User: Which surface of the target does this nanobody cover? The target is cysteine proteinase inhibitor 6 from Phtheirospermum japonicum.

Target sequence: MYSFQAAASSAAVPGDFQPIKNLTDPSVVKIAKFAVAAHNKQPKATKLELDRIIGGRVRVADGFTYRLTISTTGKSSITKKIEIYSASVFQKLGGKVLKLISFQKNFKN

Starting nanobody: QVQLVESGGGLVQVGGSLRLSCVVSGSISGLGILGWYRQAPGKRREMVADILFEDLAAYAGSVKGRFTISRDNAKKTSYLQMNNVKPEDTGVYYCRLGGLDDYWGQGTQVTVSS

In silico complex, binder last:
């Protein structure tokens, strides 16, 4: 029993970013939590808590690159202000190595 | 408790085909990344394929174009279609669920013979 396969998608060639359809998927939640935690570990970072995953896109290449839009609150007082961030995270194939690429506040009028 | 149960391993001739299945059972809120890994004797376990959602798959270079990962989220099942198998594909194949926590199956032996 023999078959020939056409070339499948390649991890070595970056694909296009595609919308994340299920924002509650555990893999997406893990990335958002990692992004906030990694931000909080930076020496002069304002400490944040993840509020909500608003949206995101993902692509495959030599791993998965996520670009998430999230809402956060500060770890300060009783009244917590909601702020919006863009986070980019790389997840190496095999899943355990995560790298925060960027974490930037989104400014709205 | 979450369990992963592999099936479909066995003996296959060089150039042949084999399909592995992994059924996820237990209490989980979602699946996350489903993957297949393999380990040859005396070597480290290596990734073979990962699939995110139902449609975003990545492959090790050594299997690209020969293996296809897929999943059926309603059945909580992942599949690895192994085509045009080679002797270096011999090993124990493990299913992985990589969500908030990591879960592994017990492994299923694949042996490629000439």
């Amino acid at each position: 029993m023999y078959s020939f396969q056409a070339a499948a998608s390649s991890a070595a060639v970056p694909g296009d970013f595609q919308p994340i359809k299920n924002l509650t998927d555990p893999s997406v939640v893990k990335i958002a939590k990692f992004a906030v935690a990694a931000h909080n570990k930076q020496p002069k970072a304002t400490k944040l808590e993840l509020d909500r995953i608003i949206g995101g896109r993902v692509r495959v290449a030599d791993g998965f690159t996520y670009r998430l839009t999230i809402s956060t609150t500060g770890k300060s007082s009783i009244t917590k202000k909601i702020e919006i961030y863009s986070a980019s995270v790389f997840q190496k194939l095999g899943g355990k190595v995560l790298k925060l690429i960027s974490f930037q506040k989104n400014f709205k009028n | 408790q979450v369990q992963l149960v592999e099936s479909g391993g066995g003996l296959v001739q060089v150039g042949g085909s084999l399909r592995l299945s992994c059924v996820v059972s237990g209490s989980i809120s979602g699946l996350g990344i489903l993957g297949w890994y393999r380990q040859a004797p005396g070597k480290r376990r290596e990734m073979v394929a990962d699939i995110l959602f139902e449609d975003l798959a990545a492959y090790a270079g050594s299997v690209k174009g020969r293996f296809t990962i897929s999943r059926d989220n309603a059945k909580k099942t992942s599949y690895l279609q192994m085509n045009n198998v080679k002797p270096e594909d011999t090993g124990v194949y493990y299913c992985r669920l990589g969500g908030l926590d990591d879960y592994w199956g017990q492994g299923t032996q694949v042996t490629v013979s000439s």

Expert: It covers a helix from Pro26 to Lys30, the preceding loop with Ile20 and Asp25, a strand surface formed by Val58, Val60, Phe64 and Tyr66, and a loop from Leu93 to Gly95. Numbering is sequential along each chain, without an antibody scheme. All structures and binding effects here come from computation, not experiment.

User: What does G32L do in the nanobody's CDR1?

Expert: It brings a large predicted loss against the starting design, our current lead. Gly32 lies lightly against the target's Asp25, Pro26 and Ser27. With leucine, the model cannot place the nanobody reliably, perhaps because there is too little room for that side chain.

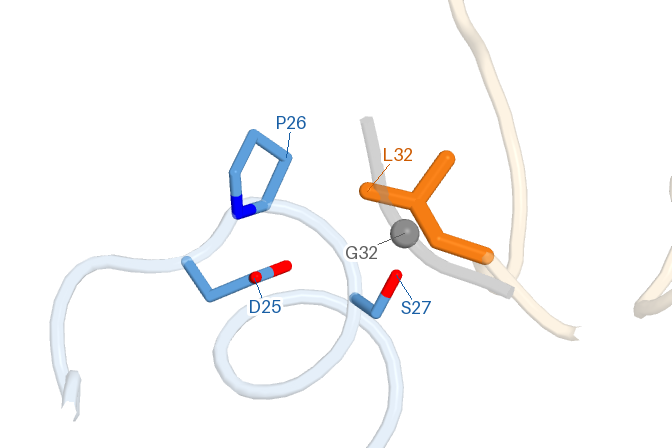
G32L beside target Asp25, Pro26 and Ser27, with the old side chain gray, the new one orange and target residues blue. Each close-up shows one of several predicted models, with close polar atoms joined by dashes; the description keeps to bonds found in a majority of the models.

User: And L31S, next door?

Expert: Predicted binding is weaker. Leu31 only grazes the target's Pro26, while serine grazes Pro26 and Asp25, and the nanobody shifts. Such faint contacts do not explain the loss.

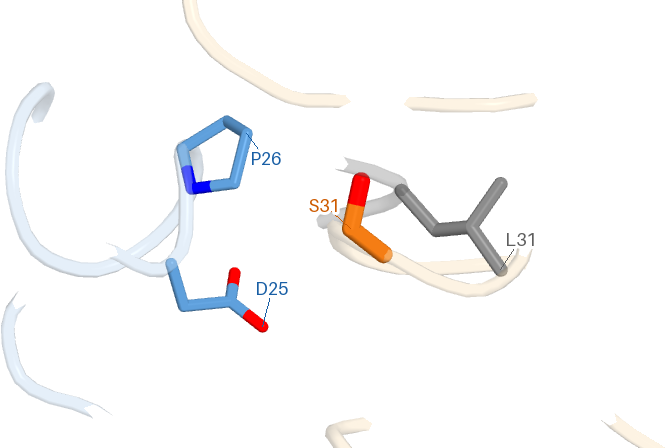
L31S with target Asp25 and Pro26.

User: What about F53S in CDR2 together with G99F in CDR3?

Expert: The predicted effect is strongly negative, and no dependable binding arrangement emerges. Serine removes a ring that rests on the target's Ile20, Asp25 and Val28, while phenylalanine adds bulk where Gly99 skims target Pro26 and Lys30. Either replacement could be responsible.

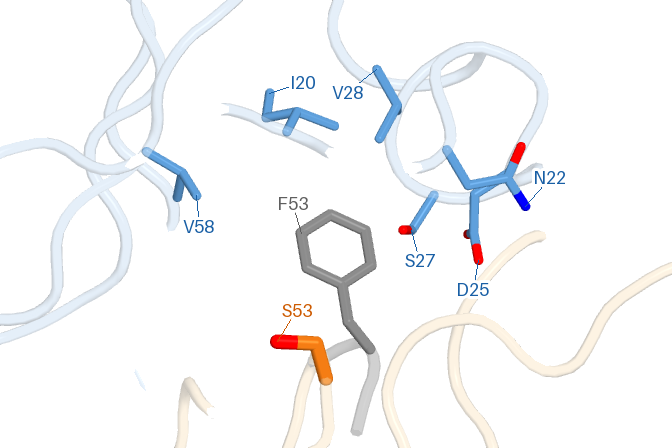
F53S with target Ile20, Asn22, Asp25, Ser27, Val28 and Val58.

User: How does L52I in CDR2 compare?

Expert: Predicted binding is essentially unchanged, so the current lead stays. Leu52 sits against the target's Phe64 and Tyr66, and isoleucine keeps only Phe64. That ring also gains the binder's Ala58 as a partner and loses its Ile33. A similarly sized hydrophobic side chain seems tolerated.

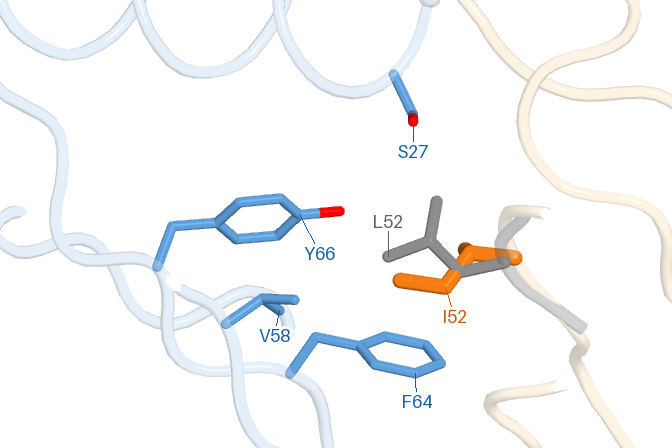
L52I with target Ser27, Val58, Phe64 and Tyr66.

User: What happens with G99S and L100W in CDR3?

Expert: This variant is more likely to bind, by the model, and becomes the current lead. Where Gly99 made only light contact, Ser99 hydrogen-bonds through its backbone to the target's Lys30. Trp100 keeps leucine's contacts with target Val29 and Lys30 and adds Pro26, plausibly because its broad ring covers more of the helix. The nanobody also shifts, and neither replacement can be credited alone.

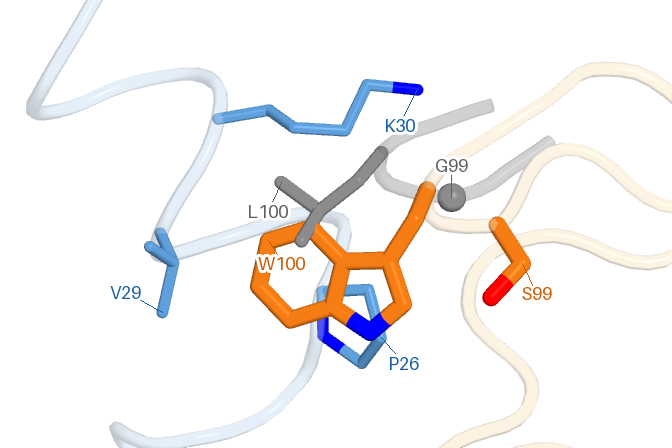
L100W and G99S with target Pro26, Val29 and Lys30.

User: What does W100D do from there?

Expert: Predicted binding is much weaker. Aspartate gives up all of tryptophan's packing on the helix and finds no lasting partner, despite the target's positive Lys30. Ser99 loses its hydrogen bond too, although the binder's Arg96 gains one to the backbone of target Gly94. Nonpolar coverage appears more useful here than opposite charge.

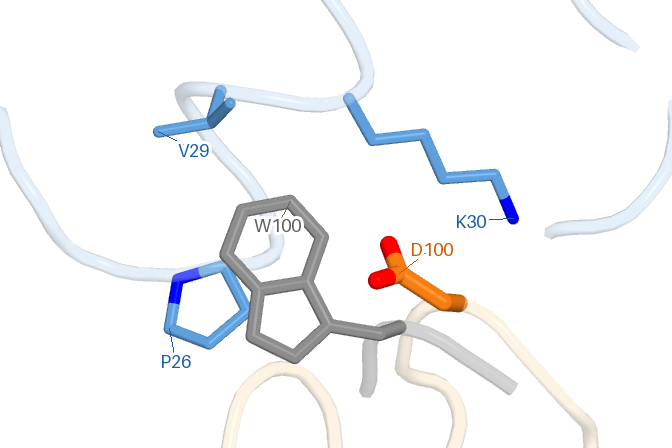
W100D with target Pro26, Val29 and Lys30.

User: And L52F?

Expert: The result is a large predicted loss, with no trustworthy placement of the nanobody. An aromatic ring might seem suited to the target's Phe64 and Tyr66, but it is probably too bulky or rigid for the space leucine fills.

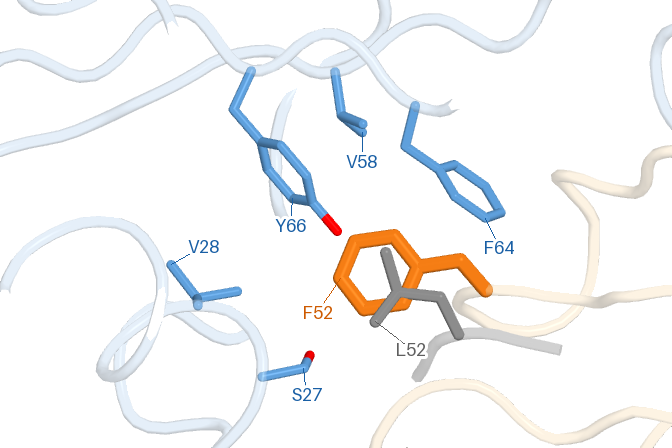
L52F with target Ser27, Val28, Val58, Phe64 and Tyr66.

User: How about L52M?

Expert: The predicted effect is negative. Methionine retains the target's Phe64 and Tyr66 and even adds Val58, so the contacts do not account for it. Since isoleucine is tolerated, this site may prefer a compact, branched side chain.

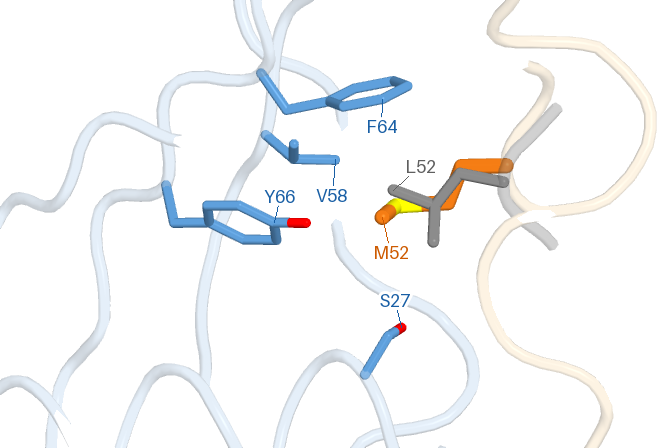
L52M with target Ser27, Val58, Phe64 and Tyr66.

User: What comes of combining F53G and W100F?

Expert: The variant is far less likely to bind, by the model. Gly53 abandons the target's Ile20, Asp25 and Val28. Phe100 keeps target Pro26 and Val29 but not Lys30, and Ser99's hydrogen bond disappears. Leu52 picks up target Val58, but two patches lose coverage together, and their shares cannot be separated.

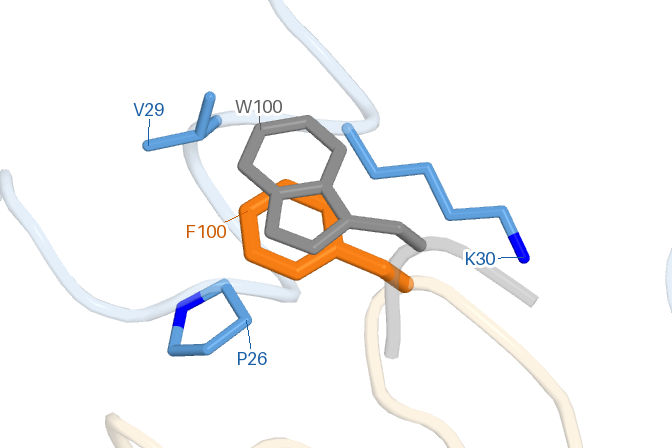
W100F with target Pro26, Val29 and Lys30.

User: And L31Y with S99N?

Expert: Predicted binding is much weaker. Tyr31 just brushes the target's Pro26, as leucine does, and Asn99 preserves the backbone hydrogen bond to target Lys30. These nearly identical contacts leave the loss unexplained.

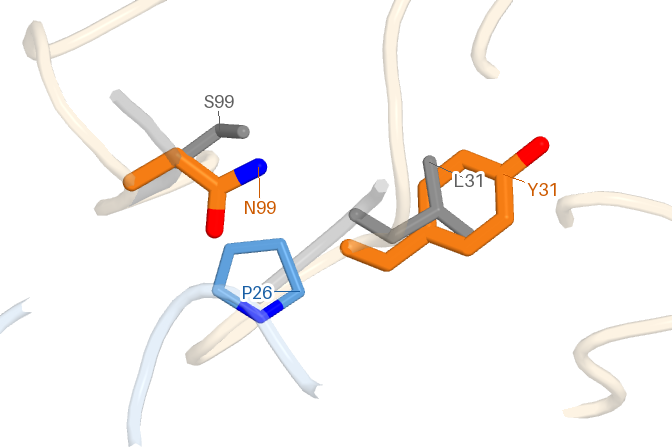
S99N and L31Y with target Pro26.

User: What does G98I do in CDR3?

Expert: It gives a predicted loss. Gly98 has no consistent partner, and isoleucine merely grazes the target's Lys30, Gly94 and Gly95. The binder's Tyr37 and Met47 stop packing against Gly94, and its Leu56 leaves target Phe64. The binder's Arg96 bonds to Gly94's backbone but also nears the like-charged target Lys96. Isoleucine seems to disturb more than it adds.

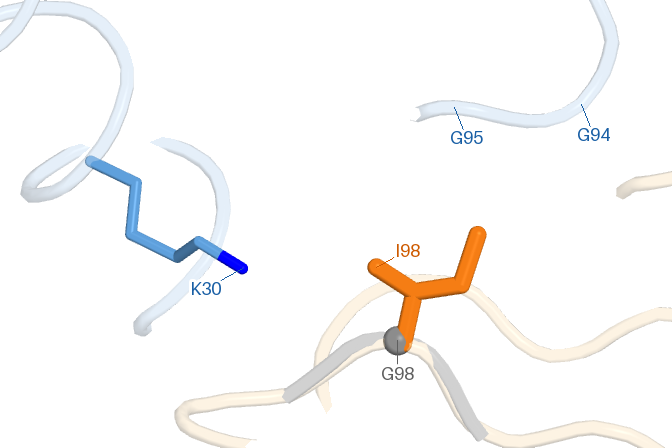
G98I with target Lys30, Gly94 and Gly95.

User: What about L31F together with D55E in CDR2?

Expert: The predicted effect is strongly negative. Phe31 gains a backbone hydrogen bond to the target's Asp25, and Glu55 just reaches target Gln18, where aspartate had no regular contact. Leu52 adds target Val58, and Arg96 bonds to target Gly94. However, the framework's Tyr37 and Met47 lose their packing on Gly94, and Tyr37 its hydrogen bond, which may outweigh those additions.

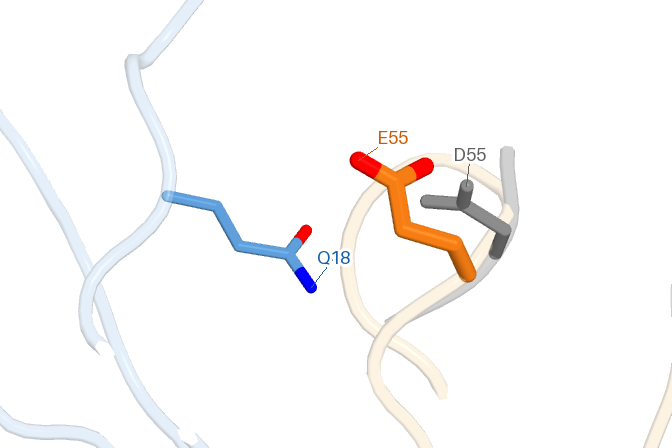
D55E with target Gln18.

User: How does F53M fare?

Expert: Predicted binding is weaker. Phenylalanine's packing on the target's Ile20, Asp25 and Val28 gives way to glancing contacts with Ile20, Lys21 and Val58. Leu52 gains Val58 and Arg96 bonds to target Gly94, but Tyr37 and Met47 no longer pack there. Hydrophobicity alone seems insufficient, and the flat ring probably fits this patch better.

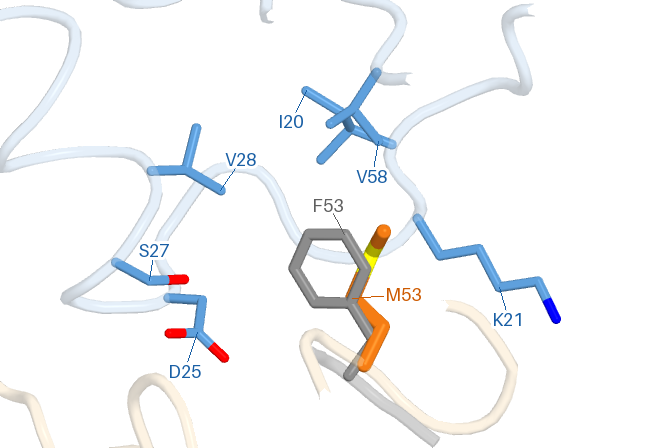
F53M with target Ile20, Lys21, Asp25, Ser27, Val28 and Val58.

User: And S99L with W100L?

Expert: Together they give a predicted loss. Leu99 lacks serine's backbone hydrogen bond and only skims the target's Ser27 and Lys30. Leu100 keeps Lys30 but drops target Pro26 and Val29, and the nanobody shifts. A looser hold on the helix is the likely cause.

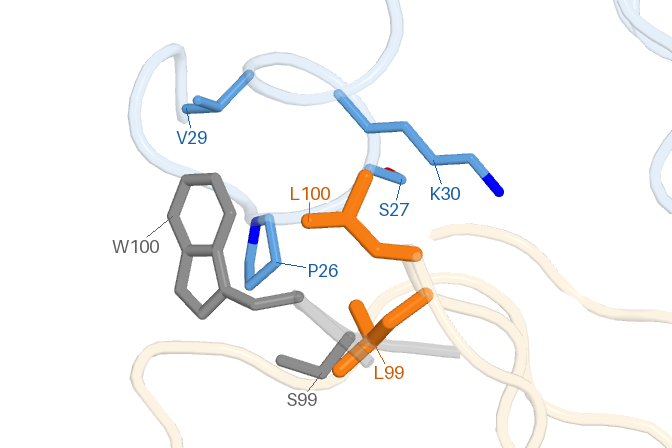
S99L and W100L with target Pro26, Ser27, Val29 and Lys30.

User: What about S99D by itself?

Expert: The model finds it far less likely to bind and settles on no reliable complex. Serine's hydrogen bond to the target's Lys30 involves the backbone, so it does not imply a site for an acidic side chain. Partly burying a charge could be costly, though that is conjecture.

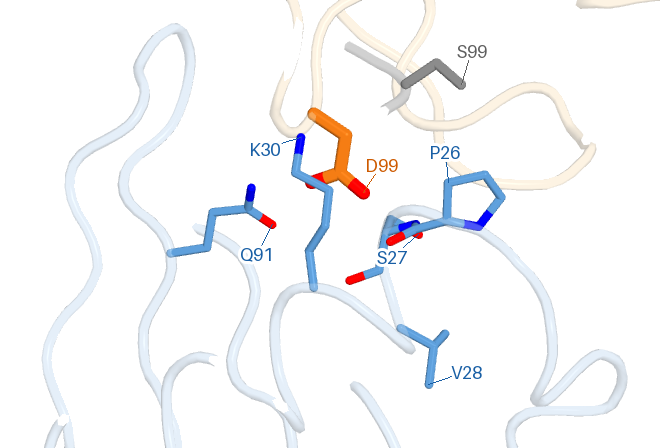
S99D laid onto the earlier design's pose, with target Pro26, Ser27, Val28, Lys30 and Gln91.

User: What happens when L31Y is paired with L56F in CDR2?

Expert: The predicted effect is negative. Tyr31 and Gly32 form backbone hydrogen bonds to the target's Asp25, and Leu52 adds target Val58. Phe56 keeps leucine's contacts with target Val58 and Val60 but trades Phe64 for Gln18. That trade may hurt, although neither replacement is isolated.

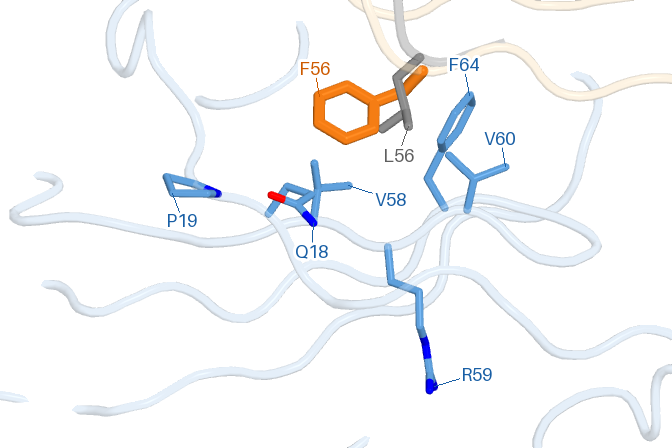
L56F with target Gln18, Pro19, Val58, Arg59, Val60 and Phe64.

User: And I33M in CDR1?

Expert: Predicted binding is stronger, making this the current lead. Ile33 packs against the target's Ser27 and Phe64. Methionine keeps Phe64 and makes a backbone hydrogen bond to Ser27, while the binder's Ala58 also comes against Phe64. The flexible, unbranched side chain may let the loop settle more favorably against the helix.

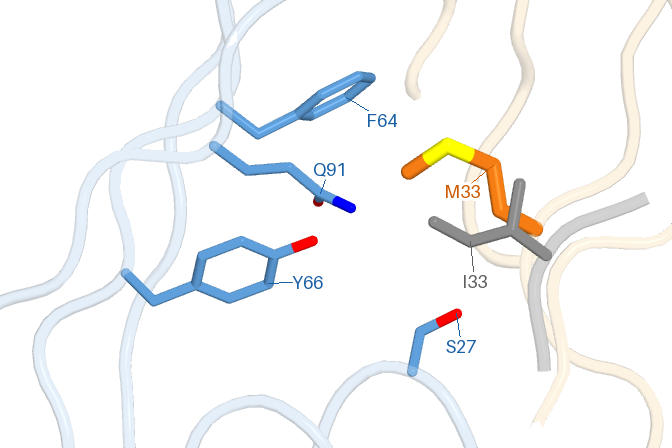
I33M with target Ser27, Phe64, Tyr66 and Gln91.

User: What about G32L combined with Y59L in CDR2?

Expert: There is a large predicted loss, and the nanobody's position becomes uncertain. In the current lead, Gly32 skims the target's Asp25, Pro26 and Ser27, and Tyr59 grazes target Leu93. G32L alone behaves the same way in the starting design, so it may suffice here, leaving the effect of Y59L unknown.

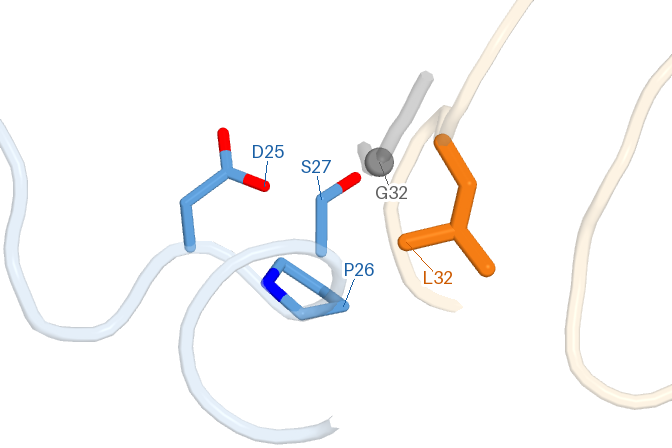
G32L with target Asp25, Pro26 and Ser27.

User: What does G98R do?

Expert: It yields a predicted gain and becomes the current lead. Gly98 only brushes the target's Ser27, whereas arginine hydrogen-bonds to the backbone of target Gly95. Its long side chain ends in hydrogen-bond donors, which plausibly suit that loop's exposed backbone in a way isoleucine cannot.

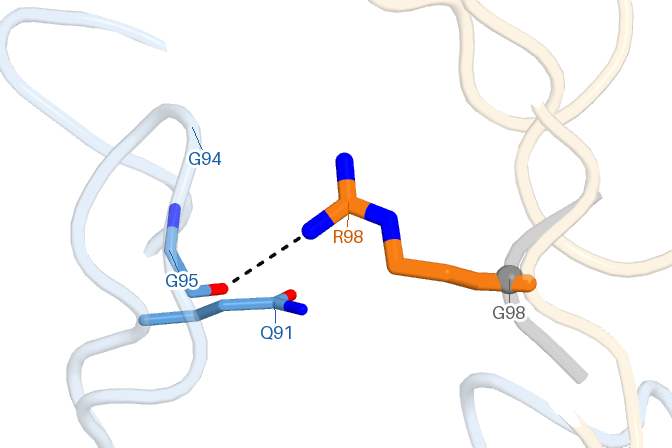
G98R with target Gln91, Gly94 and Gly95.

User: Which design comes out best overall?

Expert: The one carrying I33M, G98R, G99S and L100W. Its predicted binding is much stronger than the starting design's, and its interface is modelled with confidence.

Final nanobody: QVQLVESGGGLVQVGGSLRLSCVVSGSISGLGMLGWYRQAPGKRREMVADILFEDLAAYAGSVKGRFTISRDNAKKTSYLQMNNVKPEDTGVYYCRLRSWDDYWGQGTQVTVSS

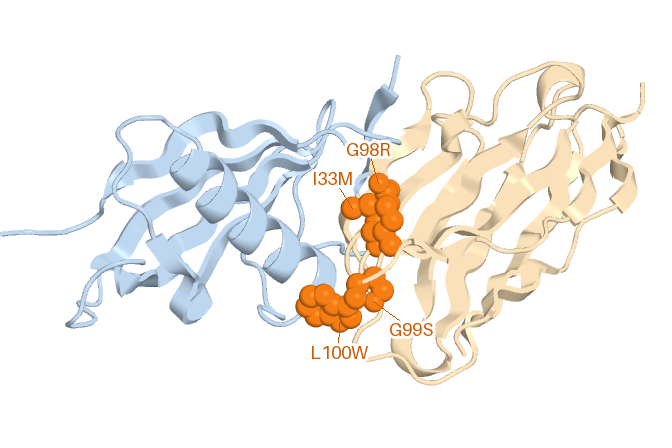
The whole final complex, with the target pale blue, the binder pale orange and side chains that differ from the start as orange spheres.

User: What does this target want from a binder?

Expert: The predictions favor hydrophobic side chains of the right shape, supported by hydrogen bonds involving the backbone. At the target's helix, they favor a broad ring at binder position 100 covering Pro26, Val29 and Lys30, with small Ser99 beside it. Another ring, the binder's Phe53, covers target Ile20, Asp25 and Val28.

On the strands, they favor aliphatic side chains. Target Phe64 takes the binder's flexible Met33, small Ala58 and branched Leu52, with isoleucine tolerated at 52, while Leu56 covers target Val58 and Val60. At the loop from Leu93 to Gly95, they favor packing from the framework's Tyr37 and Met47, plus long hydrogen-bond donors, Arg96 and Arg98, reaching the target's backbone.

In the binder, the predictions argue against bulk at 32, phenylalanine or methionine at 52, losing the ring at 53, isoleucine at 98 and aspartate at 99 or 100. They also favor leaving Leu31 alone, although its contacts do not show why.